The binder covers a mostly helical surface of a DUF3572 domain-containing protein, where acidic, polar and nonpolar side chains lie together, bordered by a few loop residues. The binder is a nanobody (VHH) of 116 residues, numbered sequentially along its chain. All structures and binding outcomes here are computed, and none is measured.

Target sequence: MRQDEAEVIGVQALGWIAAKDDLLDVFMGSSGVGLDMMRENAQDPEFLASVLDFLCLDDAWVTEFCESHDLPTDRPMRARQALPGGQQVHWT

Starting binder: QVQLVESGGGLVQPGGRLRLSCAASGFEEEILLMQWYRQSPGTERELVAAIAAKSGATDYGDSVKGRFTISRDNAKTTVYLEMNSLKPEDTATYYCSAIDLVGVYWGRGTQVTVSS

Co-folded model of the target and the binder:
Amino acid sequence: MRQDEAEVIGVQALGWIAAKDDLLDVFMGSSGVGLDMMRENAQDPEFLASVLDFLCLDDAWVTEFCESHDLPTDRPMRARQALPGGQQVHWT
Amino acid sequence: QVQLVESGGGLVQPGGRLRLSCAASGFEEEILLMQWYRQSPGTERELVAAIAAKSGATDYGDSVKGRFTISRDNAKTTVYLEMNSLKPEDTATYYCSAIDLVGVYWGRGTQVTVSS
Repeated sequence: MRQDEAEVIGVQALGWIAAKDDLLDVFMGSSGVGLDMMRENAQDPEFLASVLDFLCLDDAWVTEFCESHDLPTDRPMRARQALPGGQQVHWT
Repeated sequence: QVQLVESGGGLVQPGGRLRLSCAASGFEEEILLMQWYRQSPGTERELVAAIAAKSGATDYGDSVKGRFTISRDNAKTTVYLEMNSLKPEDTATYYCSAIDLVGVYWGRGTQVTVSS
């Protein structure tokens, strides 16, 4: 998967999270990212990687996101791997 | 008030071309992504093309790669979908969509019919 494709999926995931009122607040709380920082960095590949990390914490969220976007359920994880830090996420 | 208004749909013969337009207005947050989806009766909505507002990063559905091109105007208020080599399988309602930090927005759709 190309980084361009992964960036698009990252923004789609952010929009899906934002449309669910409770999830955006949970994302900001768990990541330490405030609303102003989100506005400044919402299209930054490193930020989008963190959005996908958050989405992938819950299989139900991944399933719902993928169904609403007609995507294979492995697509968010593959997009994460194409973004900054993706190949290093599995290292100890 | 946020609005997305599609235009440019119509009836075209196989192998033909169409250019769809989507005008965005009323956004108070910065638009992050603009995209085109399509849906035929009895199917689920599928991604056709998307373009990130700042980086210009693009993604295309596998069935349209090499035939369709997404672009934005200089003012970045209008997104276009240039459709070439149209096939009967491309017959669908095409929806413009935009994403900002508030959520996801959809237009009303424009019909594209490819028939001989």

Every swap is in the binder. Each variant is built from and compared with the reference, the best design so far, which is initially the starting binder.

## Variant 1: CDR2

In the computational model, do K54->E and S55->T tighten or loosen the complex?

Prediction: Neither; the reference stays. Position 54 stops packing on target Q43 but keeps its backbone hydrogen bond there, a contact that needs no particular side chain. T55 only grazes target E7, to which serine hydrogen-bonds. Together these losses appear tolerable.

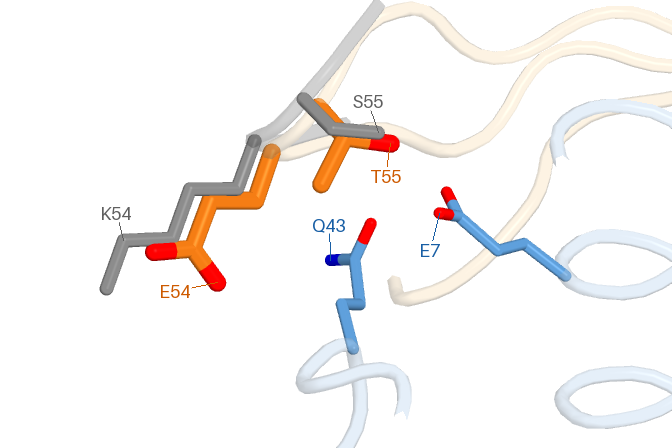
K54->E and S55->T beside target E7 and Q43, with old side chains gray, new ones orange and target residues blue. The close-ups each come from a single predicted structure, whose polar contacts are dashed; only those that persist from model to model count as bonds in the text.

## Variant 2: CDR1 and CDR3

Evaluate E29->R with I99->S: better binder, worse binder, or equivalent?

Prediction: Much worse, with no reliable pose. In the reference, E29 forms a salt bridge with target R39, and I99 packs against target V11 and Q12. Arginine would face a like charge and serine would offer less nonpolar surface, so either could be responsible.

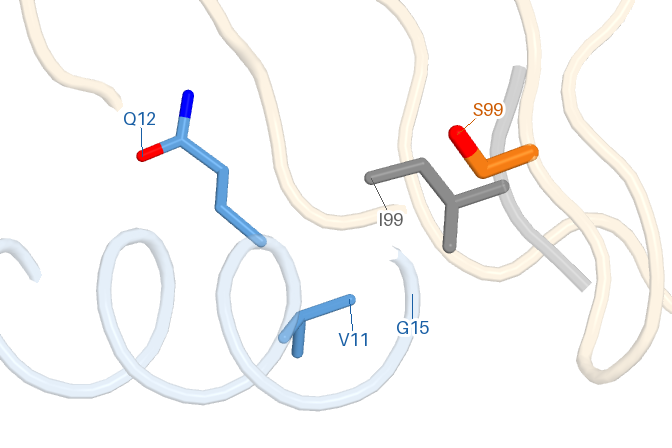
I99->S with target V11, Q12 and G15.

## Variant 3: CDR2

I need a binder at least as good as the reference. Does A57->N clear that bar?

Prediction: No, it falls short. Alanine rests against target D4 and E7. Asparagine keeps the first contact and hydrogen-bonds to E7, but binder S55 loses its own bond to E7, and binder K65 its salt bridge with target E5. The new bond seems to come at the expense of existing ones.

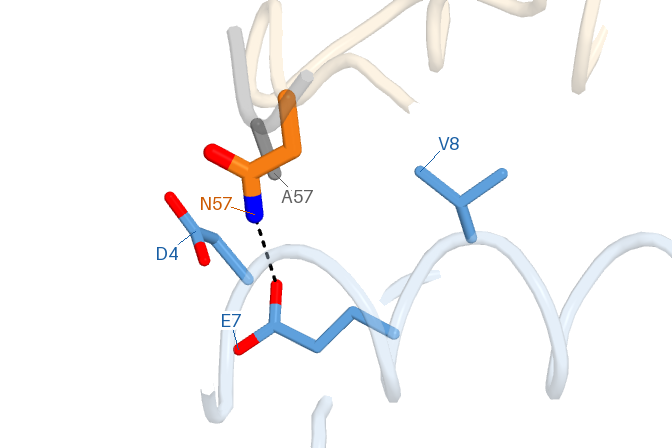
A57->N with target D4, E7 and V8.

## Variant 4: CDR1

Does Q35->Y tighten or loosen the modelled complex?

Prediction: It loosens it greatly. Glutamine hydrogen-bonds to target Q12, whereas tyrosine barely reaches Q12 or target H69. At target Q43, binder L32 loses its packing and binder S55 gains a backbone hydrogen bond, suggesting that the bulky ring shifts the fit.

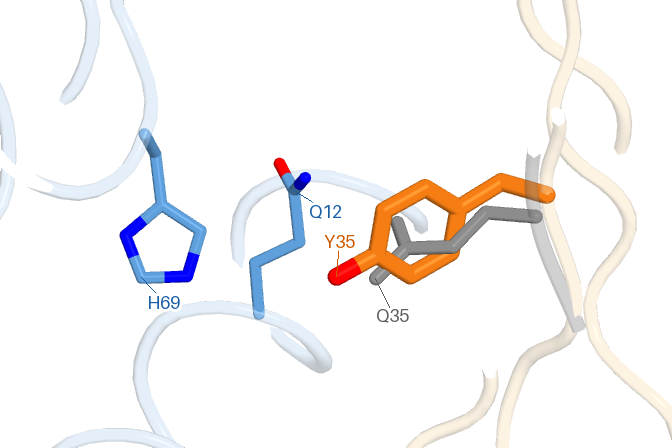
Q35->Y with target Q12 and H69.

## Variant 5: CDR2

Evaluate A52->V: is predicted binding better, worse, or equivalent?

Prediction: Better, and this becomes the reference. Alanine only brushes target Q43, while valine nestles against target E7, V8, V11 and Q43. Its two added methyl groups probably fill a gap beside the target's nonpolar valines.

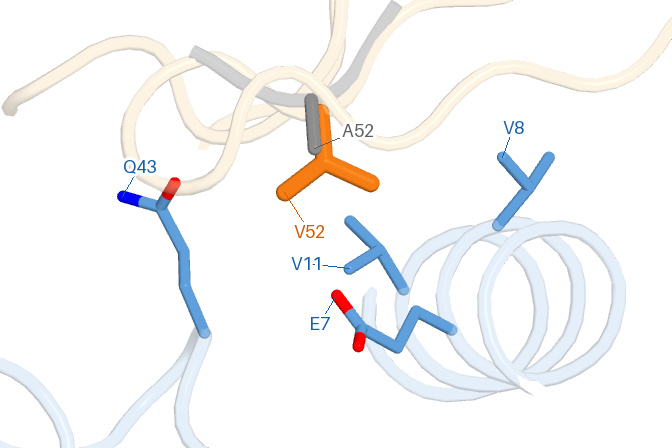
A52->V with target E7, V8, V11 and Q43.

## Variant 6: CDR1 and CDR2

Does L33->A with S55->R at least match the reference?

Prediction: Yes, and surpasses it, so both swaps carry forward. Shortening residue 33 gives up contact with target V8 but keeps target V11. At 55, serine's hydrogen bond to target E7 becomes a salt bridge, and the long arginine also lies against E7 and target P45. That pairing is a plausible source of the gain, though the swaps arrive together.

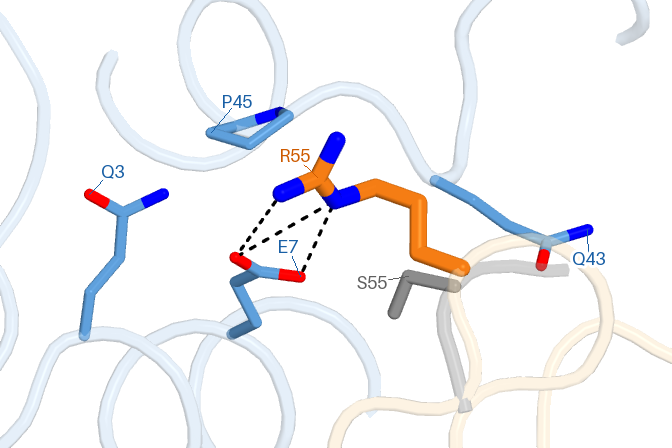
S55->R with target Q3, E7, Q43 and P45.

## Variant 7: CDR2 and CDR3

In the model, do A57->V and I99->L tighten or loosen the complex?

Prediction: They loosen it considerably. V57 touches target D4 and E7 as alanine does. L99 keeps target V11 but loses target Q12, while binder A33 and A50 lose their packing on target V11 and V8, respectively. Extra bulk at 57 or altered branching at 99 may unsettle the nonpolar center.

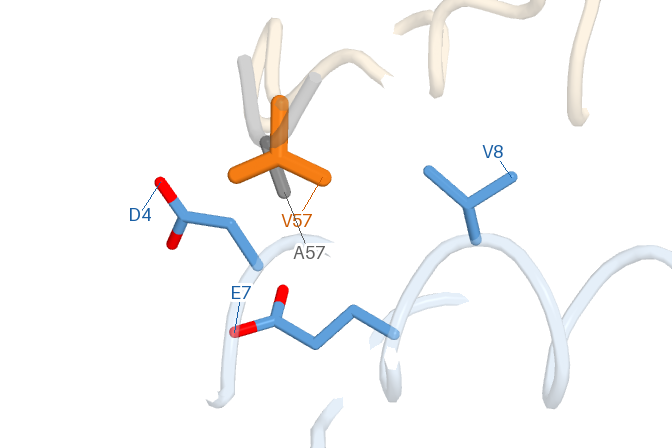
A57->V with target D4, E7 and V8.

## Variant 8: CDR2

Evaluate R55->L: better binder, worse binder, or equivalent?

Prediction: Worse. Leucine packs against target E7 and Q43, but the salt bridge and the contact with target P45 disappear, and binder V52 comes away from E7. This lone swap suggests that arginine's charge and reach both matter here.

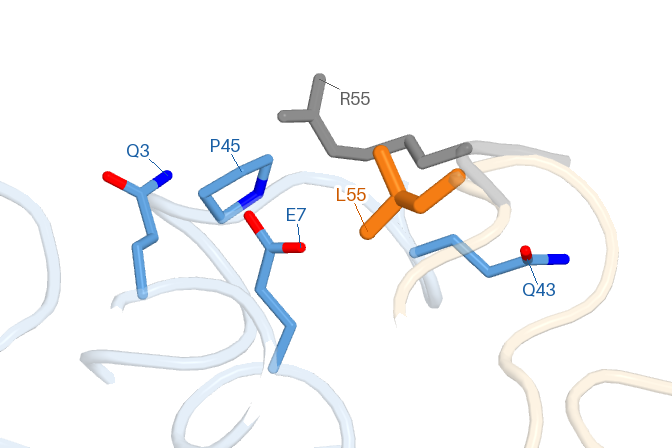
R55->L with target Q3, E7, Q43 and P45.

## Variant 9: CDR3

I need a binder no weaker than the reference. Does V102->M qualify?

Prediction: Yes, it roughly matches it, and the reference is retained. Both side chains merely skim target A18 and A19. At this edge of the interface, extra length apparently finds little to hold.

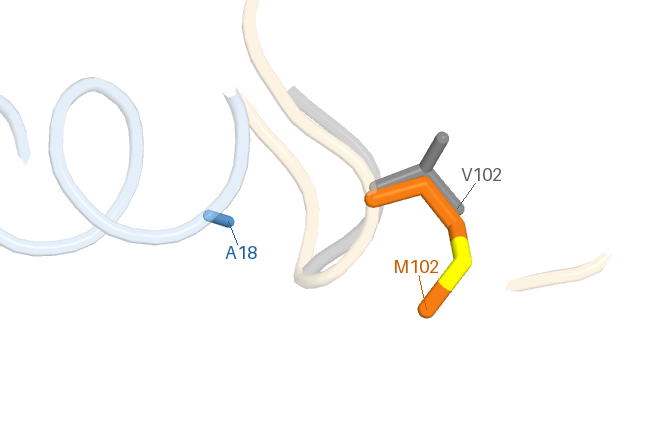
V102->M with target A18.

## Variant 10: CDR1 and CDR2

Do L32->K and V52->I tighten or loosen the computed complex?

Prediction: They loosen it sharply. Leucine at 32 packs on target A42 and Q43; lysine keeps A42, loses Q43 and hydrogen-bonds to the backbone of target R39. I52 touches the same residues as valine. A positive charge near R39 or crowding at 52 could be costly, but the contacts do not settle which.

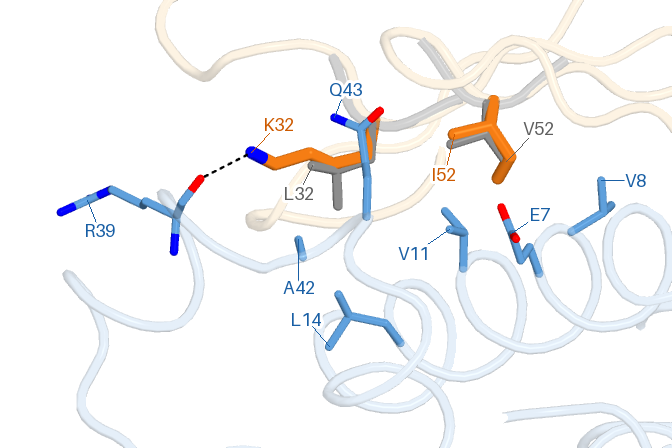
V52->I and L32->K with target E7, V8, V11, R39, A42 and Q43.

## Variant 11: CDR2

Evaluate V52->N with T58->D: better binder, worse binder, or equivalent?

Prediction: Much worse. N52 hydrogen-bonds to the backbone of target E7, but of valine's packing it retains only target V8. Threonine at 58 hardly meets the target, whereas aspartate puts a negative charge near target D4. Lost packing and repulsion may both contribute.

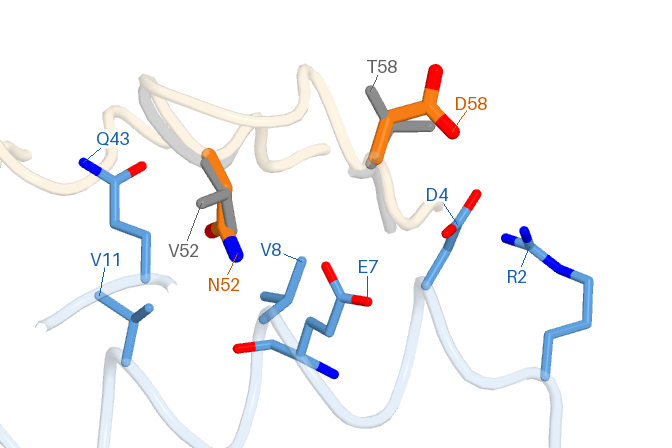
V52->N and T58->D with target D4, E7, V8, V11 and Q43.

## Variant 12: CDR2

Is V52->H expected to bind at least as well as the reference?

Prediction: No, it falls far short, and the model finds no dependable pose. Histidine's ring is probably too large and polar for the space valine occupies among target E7, V8, V11 and Q43.

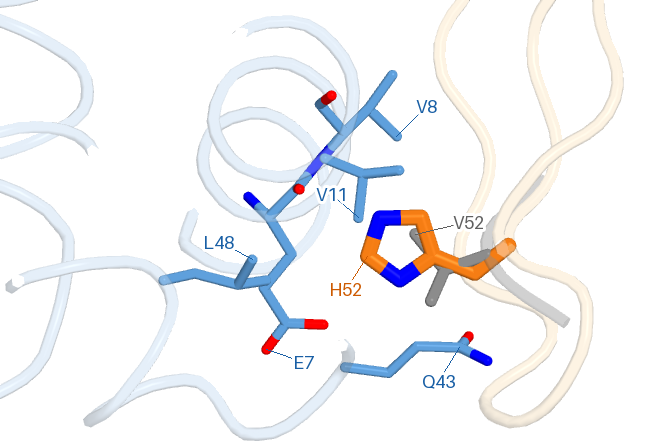
V52->H with target E7, V8, V11 and Q43.

## Variant 13: CDR2 and CDR3

In the model, do R55->T and V104->L tighten or loosen the complex?

Prediction: They loosen it. Threonine offers target E7 a hydrogen bond in place of arginine's salt bridge and packing. Valine at 104 sits against target G15, while leucine makes no lasting contact. Both sites lose something, so the cost cannot be assigned to one.

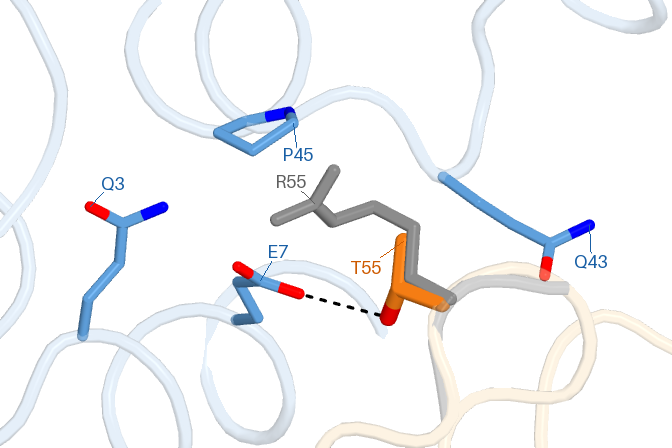
R55->T with target Q3, E7, Q43 and P45.

## Variant 14: CDR1 and CDR3

Evaluate Q35->L with V104->R: better binder, worse binder, or equivalent?

Prediction: Better, and both swaps enter the reference. L35 packs against target Q12 instead of hydrogen-bonding to it, and binder Y37 regains a hydrogen bond to Q12. R104 gives up target G15 to bond with the backbone of target S68 and lie against target H69.

Elsewhere, binder R45 gains a salt bridge with target D70, binder E44 no longer sits close to that like charge, and binder L32 replaces A33 against target V11. The gain may reflect this broader resettling, and neither swap alone can be credited.

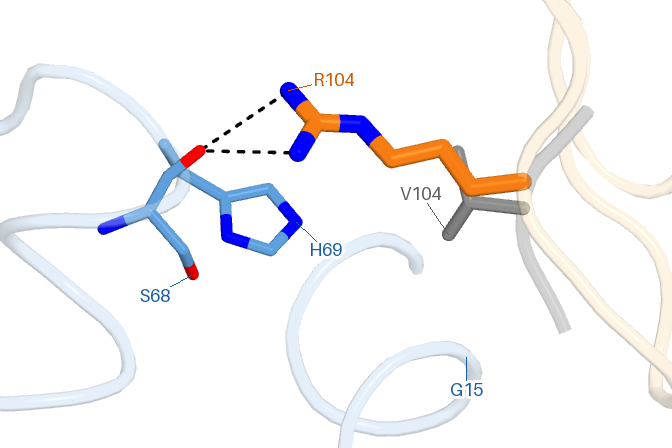
V104->R with target G15, S68 and H69.

## Variant 15: CDR1

I need to match or beat the reference. Does I31->P clear that bar?

Prediction: No, it falls short. Isoleucine only grazes target Q43, and proline has no stable contact, but binder V52 also loses its packing on target E7. Proline restricts the backbone, so a change in loop shape could explain this indirect effect.

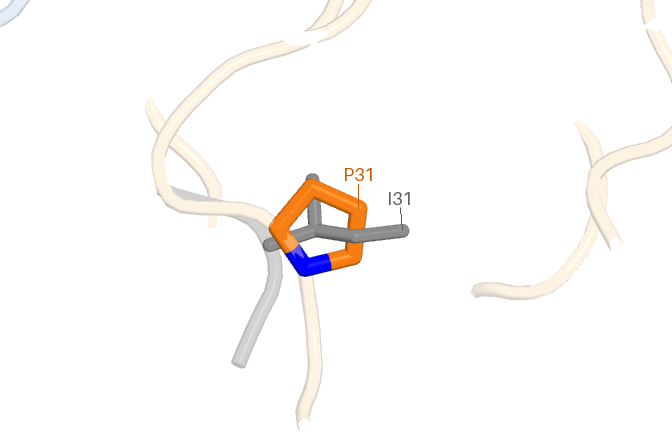
I31->P, with no target residue close enough to be drawn.

## Variant 16: CDR2

Does A57->S tighten or loosen the modelled complex?

Prediction: Neither; the reference keeps alanine. Serine preserves the packing on target D4 and E7 and adds a hydrogen bond to E7. Unlike asparagine, it seems small enough to leave nearby contacts intact, yet the bond brings no evident gain.

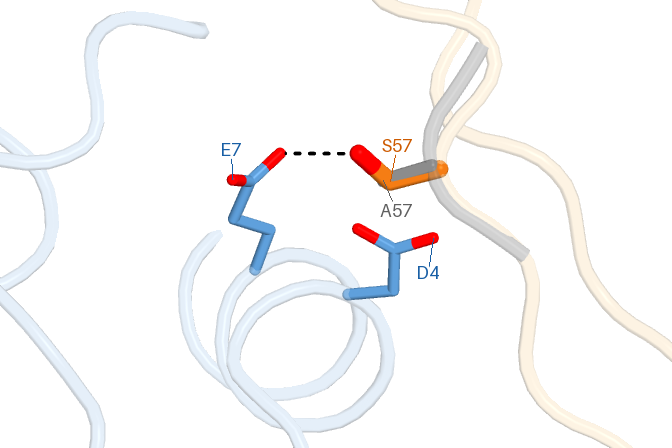
A57->S with target D4 and E7.

## Variant 17: CDR1 and CDR2

Evaluate L35->K with D59->E: better binder, worse binder, or equivalent?

Prediction: Much worse. Lysine scarcely touches target Q12, where leucine packs, and binder Y37 loses its hydrogen bond there. E59 keeps aspartate's packing on target E5 and V8 without the close approach of like charges at E5. The contacts point toward position 35, although it is not changed alone.

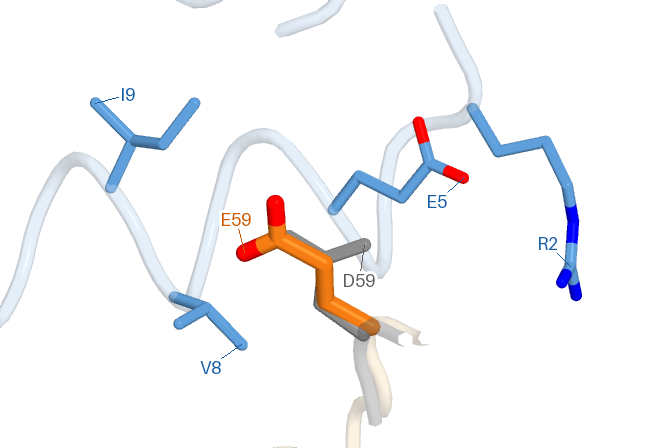
D59->E with target R2, E5, V8 and I9.

## Variant 18: CDR2

Does V52->E with A57->G bind at least as well as the reference in the model?

Prediction: No, it falls far short, with no trustworthy pose. Glutamate would bring a negative charge beside target E7 and the target's valines. Glycine removes the methyl group that rests on target D4 and E7 and makes the backbone more flexible. Either could disrupt the fit.

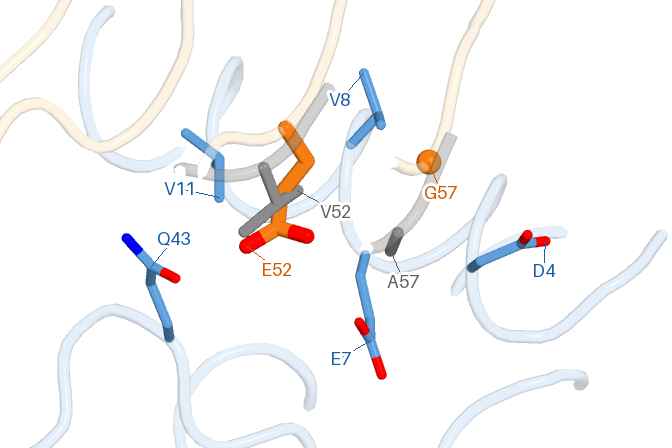
V52->E and A57->G with target D4, E7, V8, V11 and Q43.

## Variant 19: CDR1 and CDR2

Do E29->L and R55->M tighten or loosen the computed complex?

Prediction: They loosen it greatly. The salt bridges to target R39 and E7 both vanish. L29 finds no persistent partner, and M55 turns to target Q43, with packing and a backbone hydrogen bond. Binder L32, V52 and L101 lose packing on target Q43, E7 and M38, respectively, suggesting that the charge pairs help seat the rest.

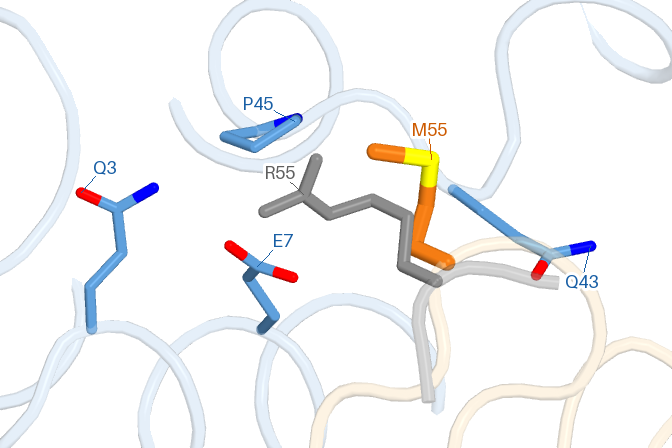
R55->M with target Q3, E7, Q43 and P45.

## What the target wants

The best design is variant 14, which carries L33->A, Q35->L, A52->V, S55->R and V104->R. It is predicted to bind far better than the starting binder, with a confidently modelled interface.

Final binder: QVQLVESGGGLVQPGGRLRLSCAASGFEEEILAMLWYRQSPGTERELVAAIVAKRGATDYGDSVKGRFTISRDNAKTTVYLEMNSLKPEDTATYYCSAIDLVGRYWGRGTQVTVSS

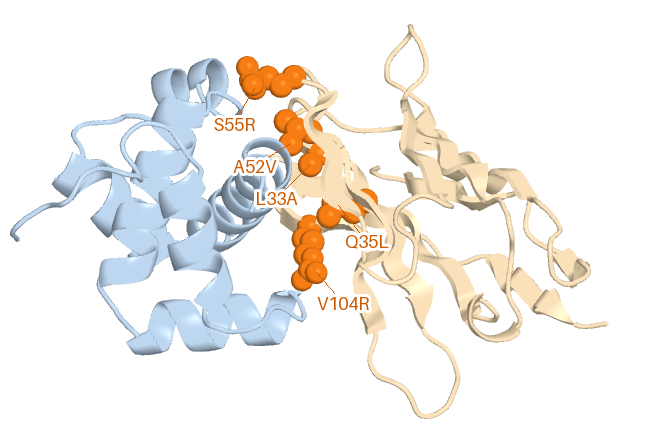
The final complex, with the target pale blue, the binder pale orange and side chains that differ from the start as orange spheres.

The predictions favor a closely fitted nonpolar center over target V8 and V11. Valine at binder position 52 has the clearest support, with L32, A50 and I99 completing the patch and L101 covering target L14, M38 and R39.

Around that center, they favor complementary charges: binder R55 against target E7 and, less directly tested, binder E29 against target R39 and binder R45 against target D70. Binder L35 and R104 are favored as a pair, with L35 and Y37 meeting target Q12 and R104 reaching target S68 and H69. Position 57 suits alanine or serine, while 102 accepts valine or methionine.

The predictions argue against histidine at 52, tyrosine at 35, asparagine at 57, proline at 31 and leucine in place of R55. Paired swaps also warn against polar or acidic residues at 52, lysine at 32 or 35, replacing I99, and added negative charge near target D4. An extra hydrogen bond is not enough to improve predicted binding, especially when packing or a salt bridge is lost with it.